# Mutating a minibinder against translation initiation factor 2 subunit beta

The target is translation initiation factor 2 subunit beta from an unclassified Candidatus Bathyarchaeota archaeon, possibly just one domain of it.

Target sequence: MEDKYLKSLDRALEKIPKKSISAERFEEPKPEIMVFGRSKTMVANFADIAKRLNRDPQHILKFLSKELATKCNFDGQRVFFQGKFQEEPITRLLHIYITNYVVCPICHRPDTKVEKSGRYLSLVCEACGAKSPARPL

Starting binder sequence: NLKEKRMILNFMISASESIFKNEEYDEEEKLELRISFAEDAIDEFEDDDDLDEEMKEKIKKMKKYLKKFKKALKKLKKLQ

Folding the sequences together gives this model.
Amino acid sequence: MEDKYLKSLDRALEKIPKKSISAERFEEPKPEIMVFGRSKTMVANFADIAKRLNRDPQHILKFLSKELATKCNFDGQRVFFQGKFQEEPITRLLHIYITNYVVCPICHRPDTKVEKSGRYLSLVCEACGAKSPARPL
Amino acid sequence: NLKEKRMILNFMISASESIFKNEEYDEEEKLELRISFAEDAIDEFEDDDDLDEEMKEKIKKMKKYLKKFKKALKKLKKLQ
Repeated sequence: MEDKYLKSLDRALEKIPKKSISAERFEEPKPEIMVFGRSKTMVANFADIAKRLNRDPQHILKFLSKELATKCNFDGQRVFFQGKFQEEPITRLLHIYITNYVVCPICHRPDTKVEKSGRYLSLVCEACGAKSPARPL
Repeated sequence: NLKEKRMILNFMISASESIFKNEEYDEEEKLELRISFAEDAIDEFEDDDDLDEEMKEKIKKMKKYLKKFKKALKKLKKLQ
């Protein structure tokens, strides 16, 4: 009786794709920060951060500029902010950005992208397939 | 060390150049920010005896651009 149940469970587990049962953990990208000049802060790896989050760098920067209450500029690889900012505040803000704009609201995985659908932007989760309205800044 | 100094100076130059294309800044803001970058670079590196000749040439060019940006800013403010 129980032996048949265990064999049936084994067969069901064999049909599950290995990727779908993987316990992959997302490591949030860590910003590489340098304060320079009189009152400027560089994020040296910003292009890599945006690439790993699969997000438009300008969208991330619009959030960061607003929360840091300062202006920034992206040169294609690195970004600077006006002001002296430590790594911890910038890392915390990046975590908030990921939580609010990158994490899927259904499955809570960060494997998402933004797609344009007509005049709307949608958040599309590549882990669970959910589509939801992209959250506005 | 010299590698860090070169990276910082090159970034200040590229950051200042990229401001020109950023539509979120008006012309006055662009000039003010590029002036700030030039002043910061000159203050940081002008008297640094350890710079190589390429970096010294870049600082010399930044001094010329600083003068041009300041003149342009004064002209822009007078048109108001």

All structures and binding effects here are computed, with outcomes judged by scoring predicted interfaces rather than by measurement.

## Step 1

What happens when the binder's second helix receives Leu33Ala and Asp43Lys together?

The double mutant ranks worse than the starting design, which remains the reference. Originally, binder Leu33 rests against the target's Phe80 and Gln82, and binder Asp43 forms a salt bridge with target Arg38. The mutant cannot be placed reliably, so its contacts are unknown. Lost hydrophobic bulk or charge repulsion could each be responsible.

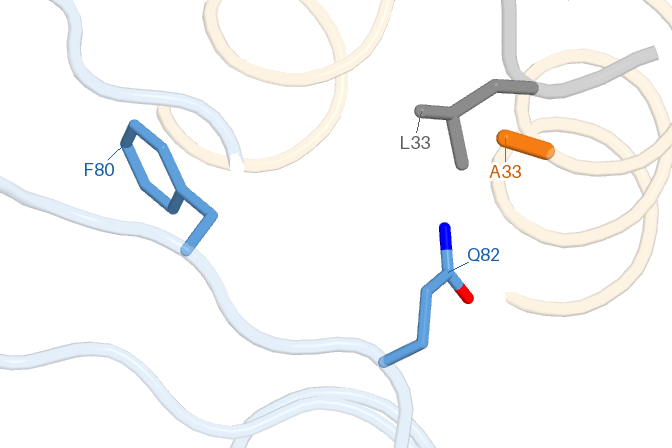
Leu33Ala is shown with target Phe80 and Gln82, with the old side chain in gray, the new one in orange and target residues in blue. Dashes in these pictures mark polar contacts in a single prediction; the text goes by what most predictions agree on, which may be fewer bonds.

## Step 2

How does the binder fare with Leu33Met alone?

It is predicted to bind better and becomes the reference. The side chain trades the target's Phe80 and Gln82 for Lys71 and Cys72, perhaps because unbranched methionine can reach where leucine cannot. Binder Asp40 also gains hydrogen bonds to target Ser39, although the first helix loses some contacts, including the bond from Ser14 to target Asp75.

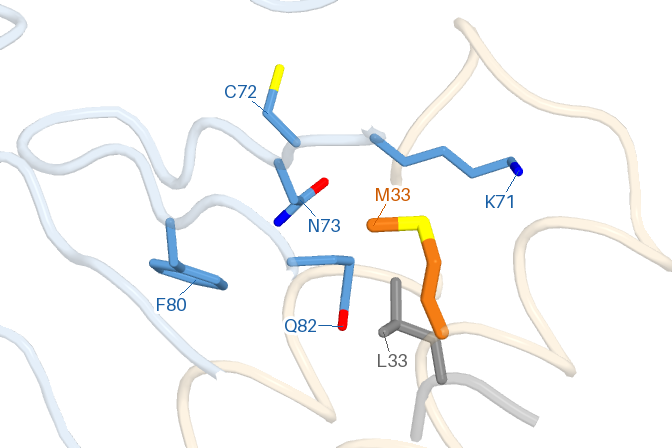
Leu33Met is shown with target Lys71, Cys72, Asn73, Phe80 and Gln82.

## Step 3

What does Glu29Arg, a charge reversal in the binder's second helix, do?

This variant underperforms in silico and is dropped. Both side chains lie against target Lys71, but arginine brings a positive charge next to another, a likely cost. A salt bridge gained between binder Asp43 and target Arg38 does not rescue the design.

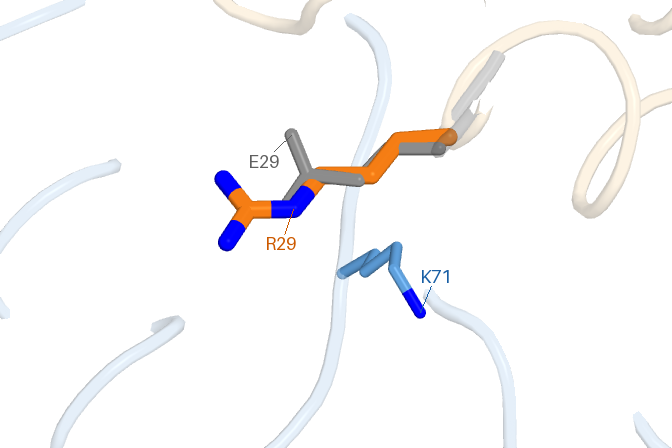
Glu29Arg is shown with target Lys71.

## Step 4

What is the effect of Tyr25Met, in the loop between the binder's first two helices?

The design ranks lower, so tyrosine stays. Binder Tyr25 leans on target Lys71 and hydrogen-bonds to the backbone of target Cys72, whereas methionine only grazes the target's Cys72 and Asn73. Binder Glu32 picks up a salt bridge with target Lys71, but this apparently cannot replace the ring and its hydroxyl.

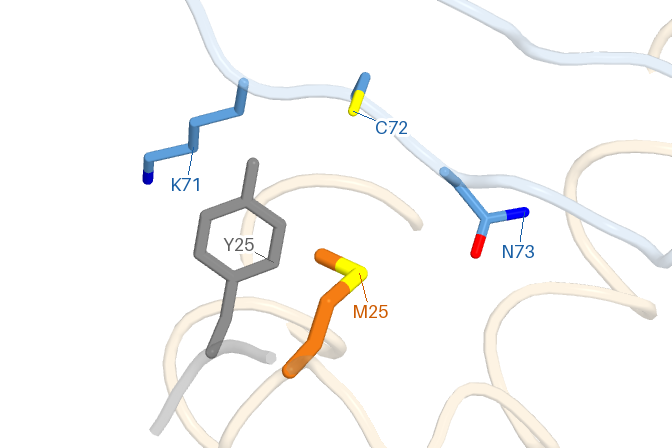
Tyr25Met is shown with target Lys71, Cys72 and Asn73.

## Step 5

How does Asp40Leu, in the binder's second helix, change the prediction?

The mutant is predicted to bind far worse and is discarded. Binder Asp40 hydrogen-bonds to target Ser39, including its backbone, and forms a salt bridge with target Lys40. Leucine is similar in size but can do neither, and the model finds no trustworthy arrangement for the complex. This polar patch appears to need a polar, probably acidic, partner.

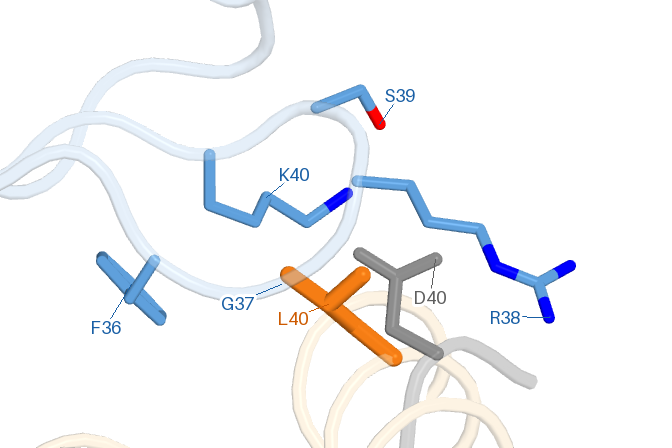
Asp40Leu is shown with target Phe36, Gly37, Arg38, Ser39 and Lys40.

## Step 6

What comes of combining Phe11Trp in the binder's first helix with Met33Ser in its second?

The combination is far inferior by the score, and the reference stands. Tryptophan keeps phenylalanine's contacts with the target's Met42 and Arg78 and adds Met34 and Phe80. Serine gives up methionine's packing against target Lys71 and Cys72 for hydrogen bonds to target Asn73 and Gln82. These new contacts do not explain the drop. An oversized ring or lost bulk at position 33 might, but the two cannot be separated.

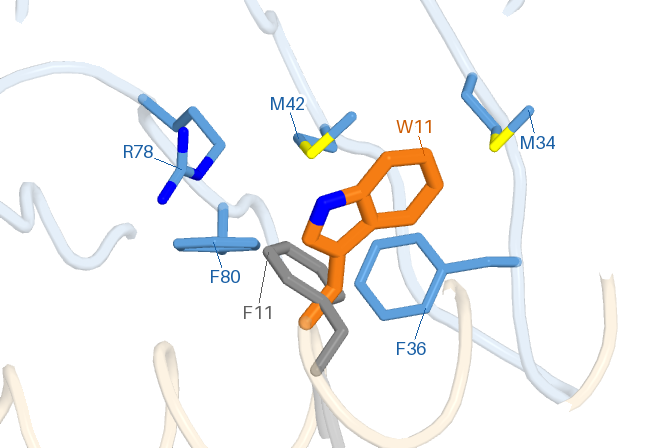
Phe11Trp is shown with target Met34, Phe36, Met42, Arg78 and Phe80.

## Step 7

Where does Met12Tyr, in the binder's first helix, leave the design?

It outperforms the reference in silico and takes its place. Both residues touch target Phe36, but tyrosine offers a flat aromatic face that may fit that ring better. Elsewhere, binder Ser14 regains its hydrogen bond to target Asp75 and binder Asp43 pairs with target Arg38, while binder Phe37 loses touch with target Phe36.

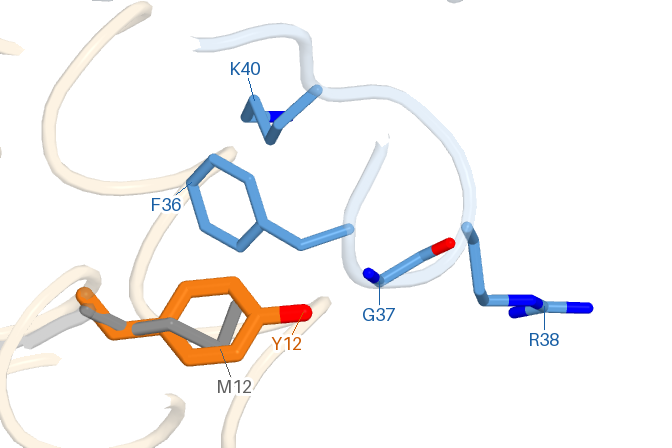
Met12Tyr is shown with target Phe36, Gly37, Arg38 and Lys40.

## Step 8

What follows from Tyr25Asp in the binder's loop?

The variant ranks far worse, and Tyr25 is kept. Tyrosine's contact with target Lys71 and its bond to the backbone of target Cys72 both disappear, and aspartate makes no lasting contact of its own. An acid might seem a natural partner for lysine, but together with step 4 this suggests that the site needs tyrosine's reach, ring and hydroxyl.

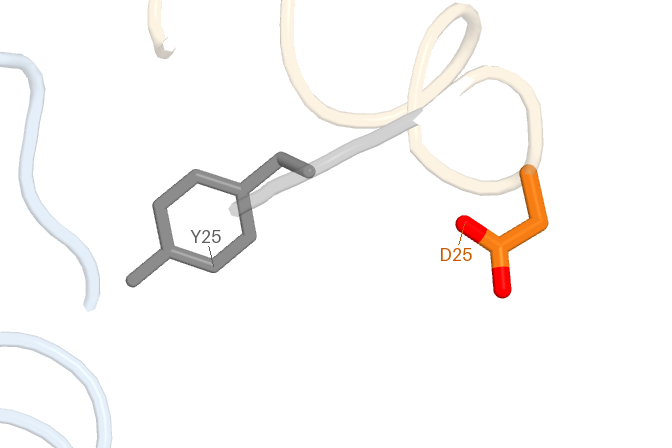
Tyr25Asp is shown with the old binder laid onto the new pose, with no target residue near enough to be drawn.

## Step 9

How do Phe11Ala and Tyr12Leu, neighbors in the binder's first helix, perform together?

They are predicted to bind far worse, and neither is kept. Binder Phe11 covers the target's Met34, Phe36 and Met42, while alanine touches only target Phe80. Leucine still meets target Phe36, as tyrosine does. Removing both rings probably leaves this hydrophobic surface poorly covered, though each mutation's share is unknown.

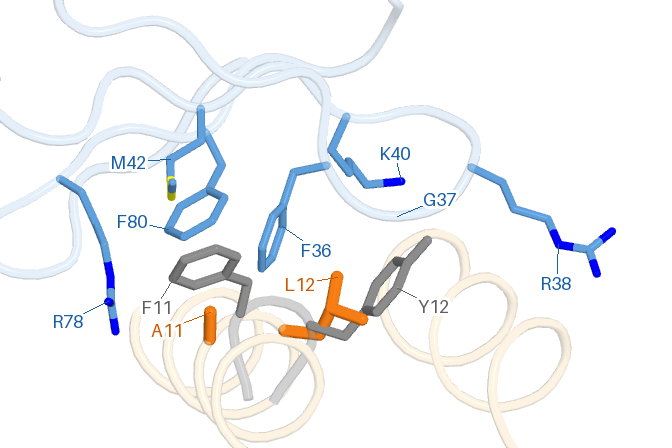
Phe11Ala and Tyr12Leu are shown with target Phe36, Gly37, Arg38, Lys40, Met42, Arg78 and Phe80.

## Step 10

What difference does Phe37Tyr make in the binder's second helix?

The two designs rank about the same, so the reference keeps Phe37. Either ring lies against target Lys40. Tyrosine loses the contact with target Phe80 but hydrogen-bonds to the target's Asn73 and Gln82, in what looks like an even exchange.

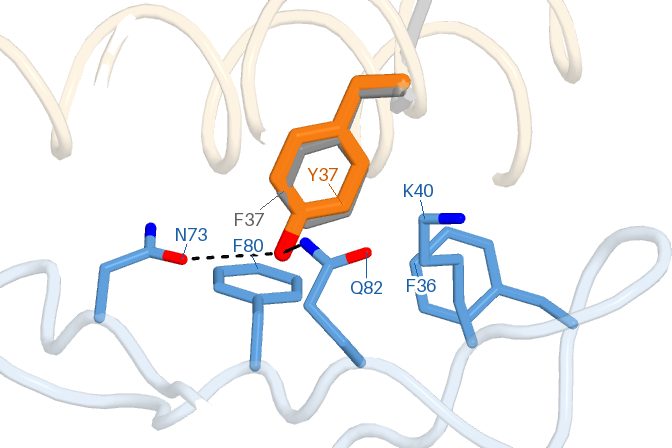
Phe37Tyr is shown with target Phe36, Lys40, Asn73, Phe80 and Gln82.

## Step 11

How does Tyr12Ile compare on its own?

It is inferior by the score and is set aside. Isoleucine still touches target Phe36, but the binder loses contacts from Ile8 to target Met34, Ser14 to target Asp75 and Phe37 to target Phe80, while gaining others. Since tyrosine also outranks methionine here, an aromatic ring seems to suit the site better than an aliphatic chain.

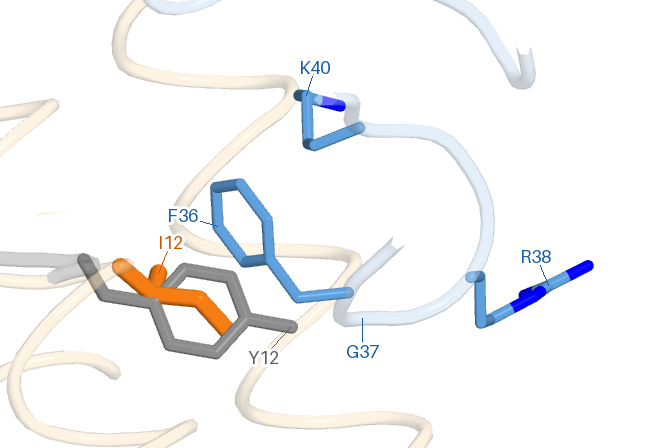
Tyr12Ile is shown with target Phe36, Gly37, Arg38 and Lys40.

## Step 12

What results from pairing Phe11Ile with Ser14Arg in the binder's first helix?

The pair ranks higher, and both mutations enter the reference. Isoleucine keeps phenylalanine's contact with target Phe36 but exchanges the target's Met34 and Met42 for Arg78 and Phe80. Where serine makes only a hydrogen bond to target Asp75, arginine lies along that residue, forms a salt bridge with it and bonds to its backbone. Binder Glu39 also gains a salt bridge with target Arg38. Charge pairing plausibly helps, but neither mutation is tested alone.

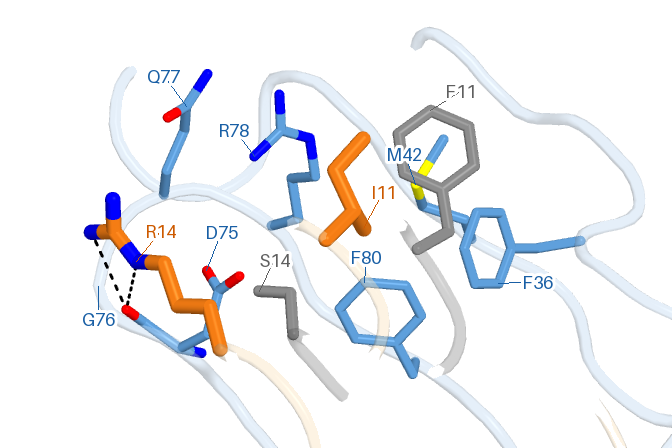
Phe11Ile and Ser14Arg are shown with target Phe36, Met42, Asp75, Gly76, Gln77, Arg78 and Phe80.

## Step 13

What happens with Arg14Ser in the binder's first helix and Phe37Met in its second?

This design underperforms in silico, leaving Arg14 and Phe37 in place. Serine hydrogen-bonds to the target's Asp75 and Arg78 but cannot reproduce arginine's salt bridge. Methionine retains the contact with target Lys40 and adds target Phe36, but loses the ring's contacts with target Asn73 and Phe80. Either loss could account for the result.

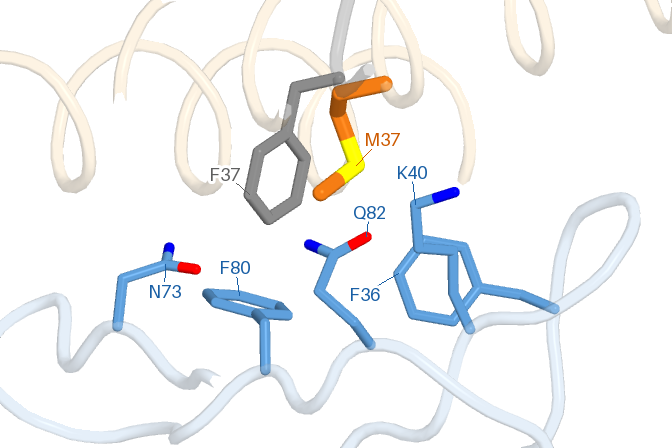
Phe37Met is shown with target Phe36, Lys40, Asn73, Phe80 and Gln82.

## Step 14

What does Ile19Ala do in the binder's first helix?

The mutant ranks lower and is not adopted. Binder Ile19 sits against target Asn73, which alanine scarcely reaches, and binder Met33 also loses its contact with target Cys72. Isoleucine's bulk may both cover the asparagine and support neighboring side chains.

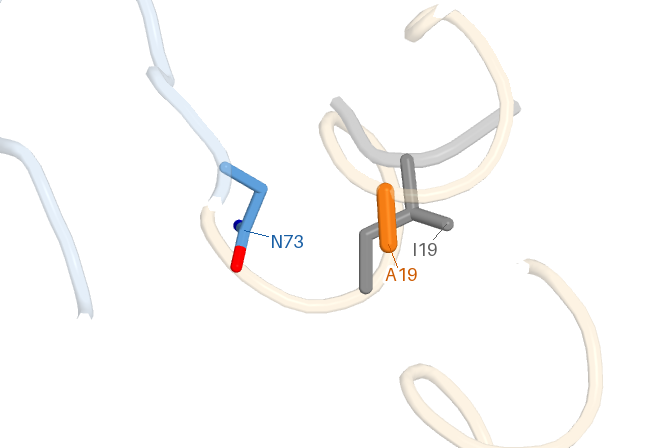
Ile19Ala is shown with target Asn73.

## Step 15

How does the design respond to Ser36Asp in the binder's second helix?

Predicted binding is essentially unchanged, and serine stays. Binder Ser36 hydrogen-bonds to the target's Lys40 and Gln82, whereas aspartate forms salt bridges with target Arg38 and Lys40. The charge suits this basic patch, but any benefit may be offset by the lost hydrogen bonds and by binder Met33 leaving the target's Lys71 and Cys72.

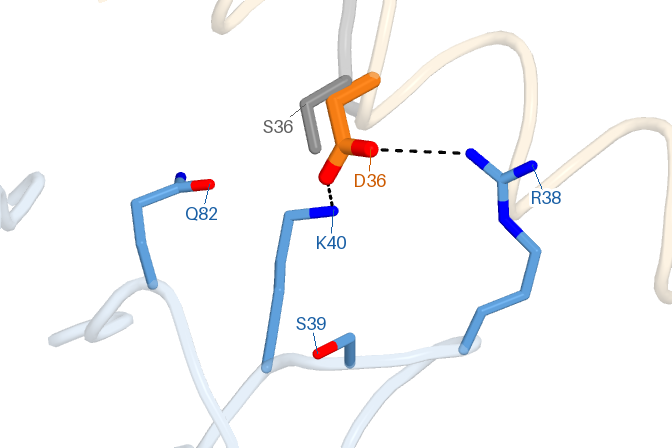
Ser36Asp is shown with target Arg38, Ser39, Lys40 and Gln82.

## Step 16

What if Ser36Asp is combined with Ala15Gln in the binder's first helix?

The double mutant is predicted to bind worse, so the reference is retained. Binder Ala15 touches target Phe80, and its backbone bonds to target Asn73. Glutamine reaches both and also hydrogen-bonds to target Asp75, while binder Asp36 pairs only with target Lys40. Meanwhile, binder Met33 and Phe37 lose contact with target Asn73. Because Ser36Asp alone makes little difference, glutamine is the likelier cause, perhaps by crowding the space that those side chains share.

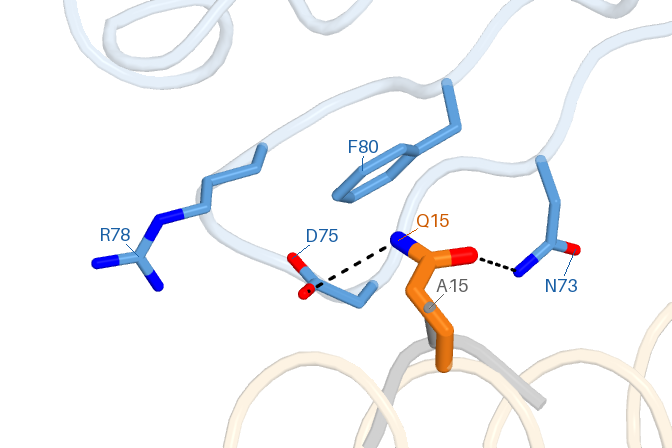
Ala15Gln is shown with target Asn73, Asp75, Arg78 and Phe80.

## The resulting design and what the target favors

The best design is the reference from step 12, carrying Phe11Ile, Met12Tyr, Ser14Arg and Leu33Met. It ranks far better than the start, and its interface is predicted with confidence.

Final binder sequence: NLKEKRMILNIYIRASESIFKNEEYDEEEKLEMRISFAEDAIDEFEDDDDLDEEMKEKIKKMKKYLKKFKKALKKLKKLQ

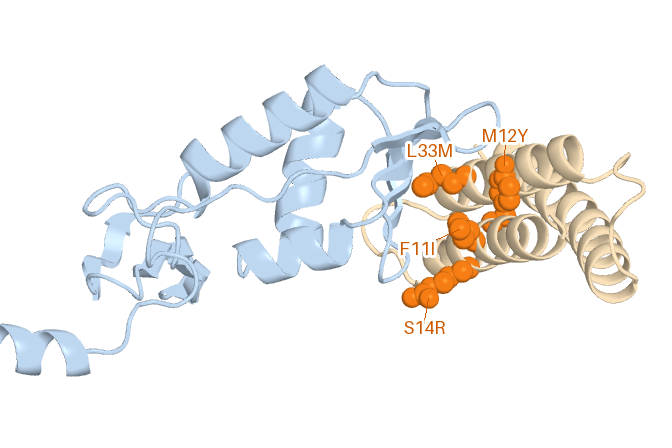
The whole final complex is shown with the target in pale blue, the binder in pale orange and the side chains that differ from the start as orange spheres.

The predictions favor hydrophobic cover for the target's Phe36 and Phe80. In the binder, that means an aromatic residue at 12, phenylalanine or tyrosine at 37, and a moderately large nonpolar residue at 11, although position 11 only ever changes alongside another. Along the target's Lys71 to Asn73, they favor binder Tyr25 with its backbone hydrogen bond, flexible Met33, bulky Ile19 and probably a small residue at 15.

Around these contacts, the favored charges complement the target. Binder Arg14 meets target Asp75, while binder Glu39, Asp40 and Asp43 face the basic patch formed by target Arg38 and Lys40. Binder position 36 accepts serine or aspartate.

The changes that the predictions most strongly disfavor on their own are a nonpolar replacement for binder Asp40 and a short acid in place of Tyr25. They also argue against a positive charge beside target Lys71 and against trimming the hydrophobic side chains at the interface. Added hydrogen bonds or salt bridges seem to offer little when they come at the expense of existing packing.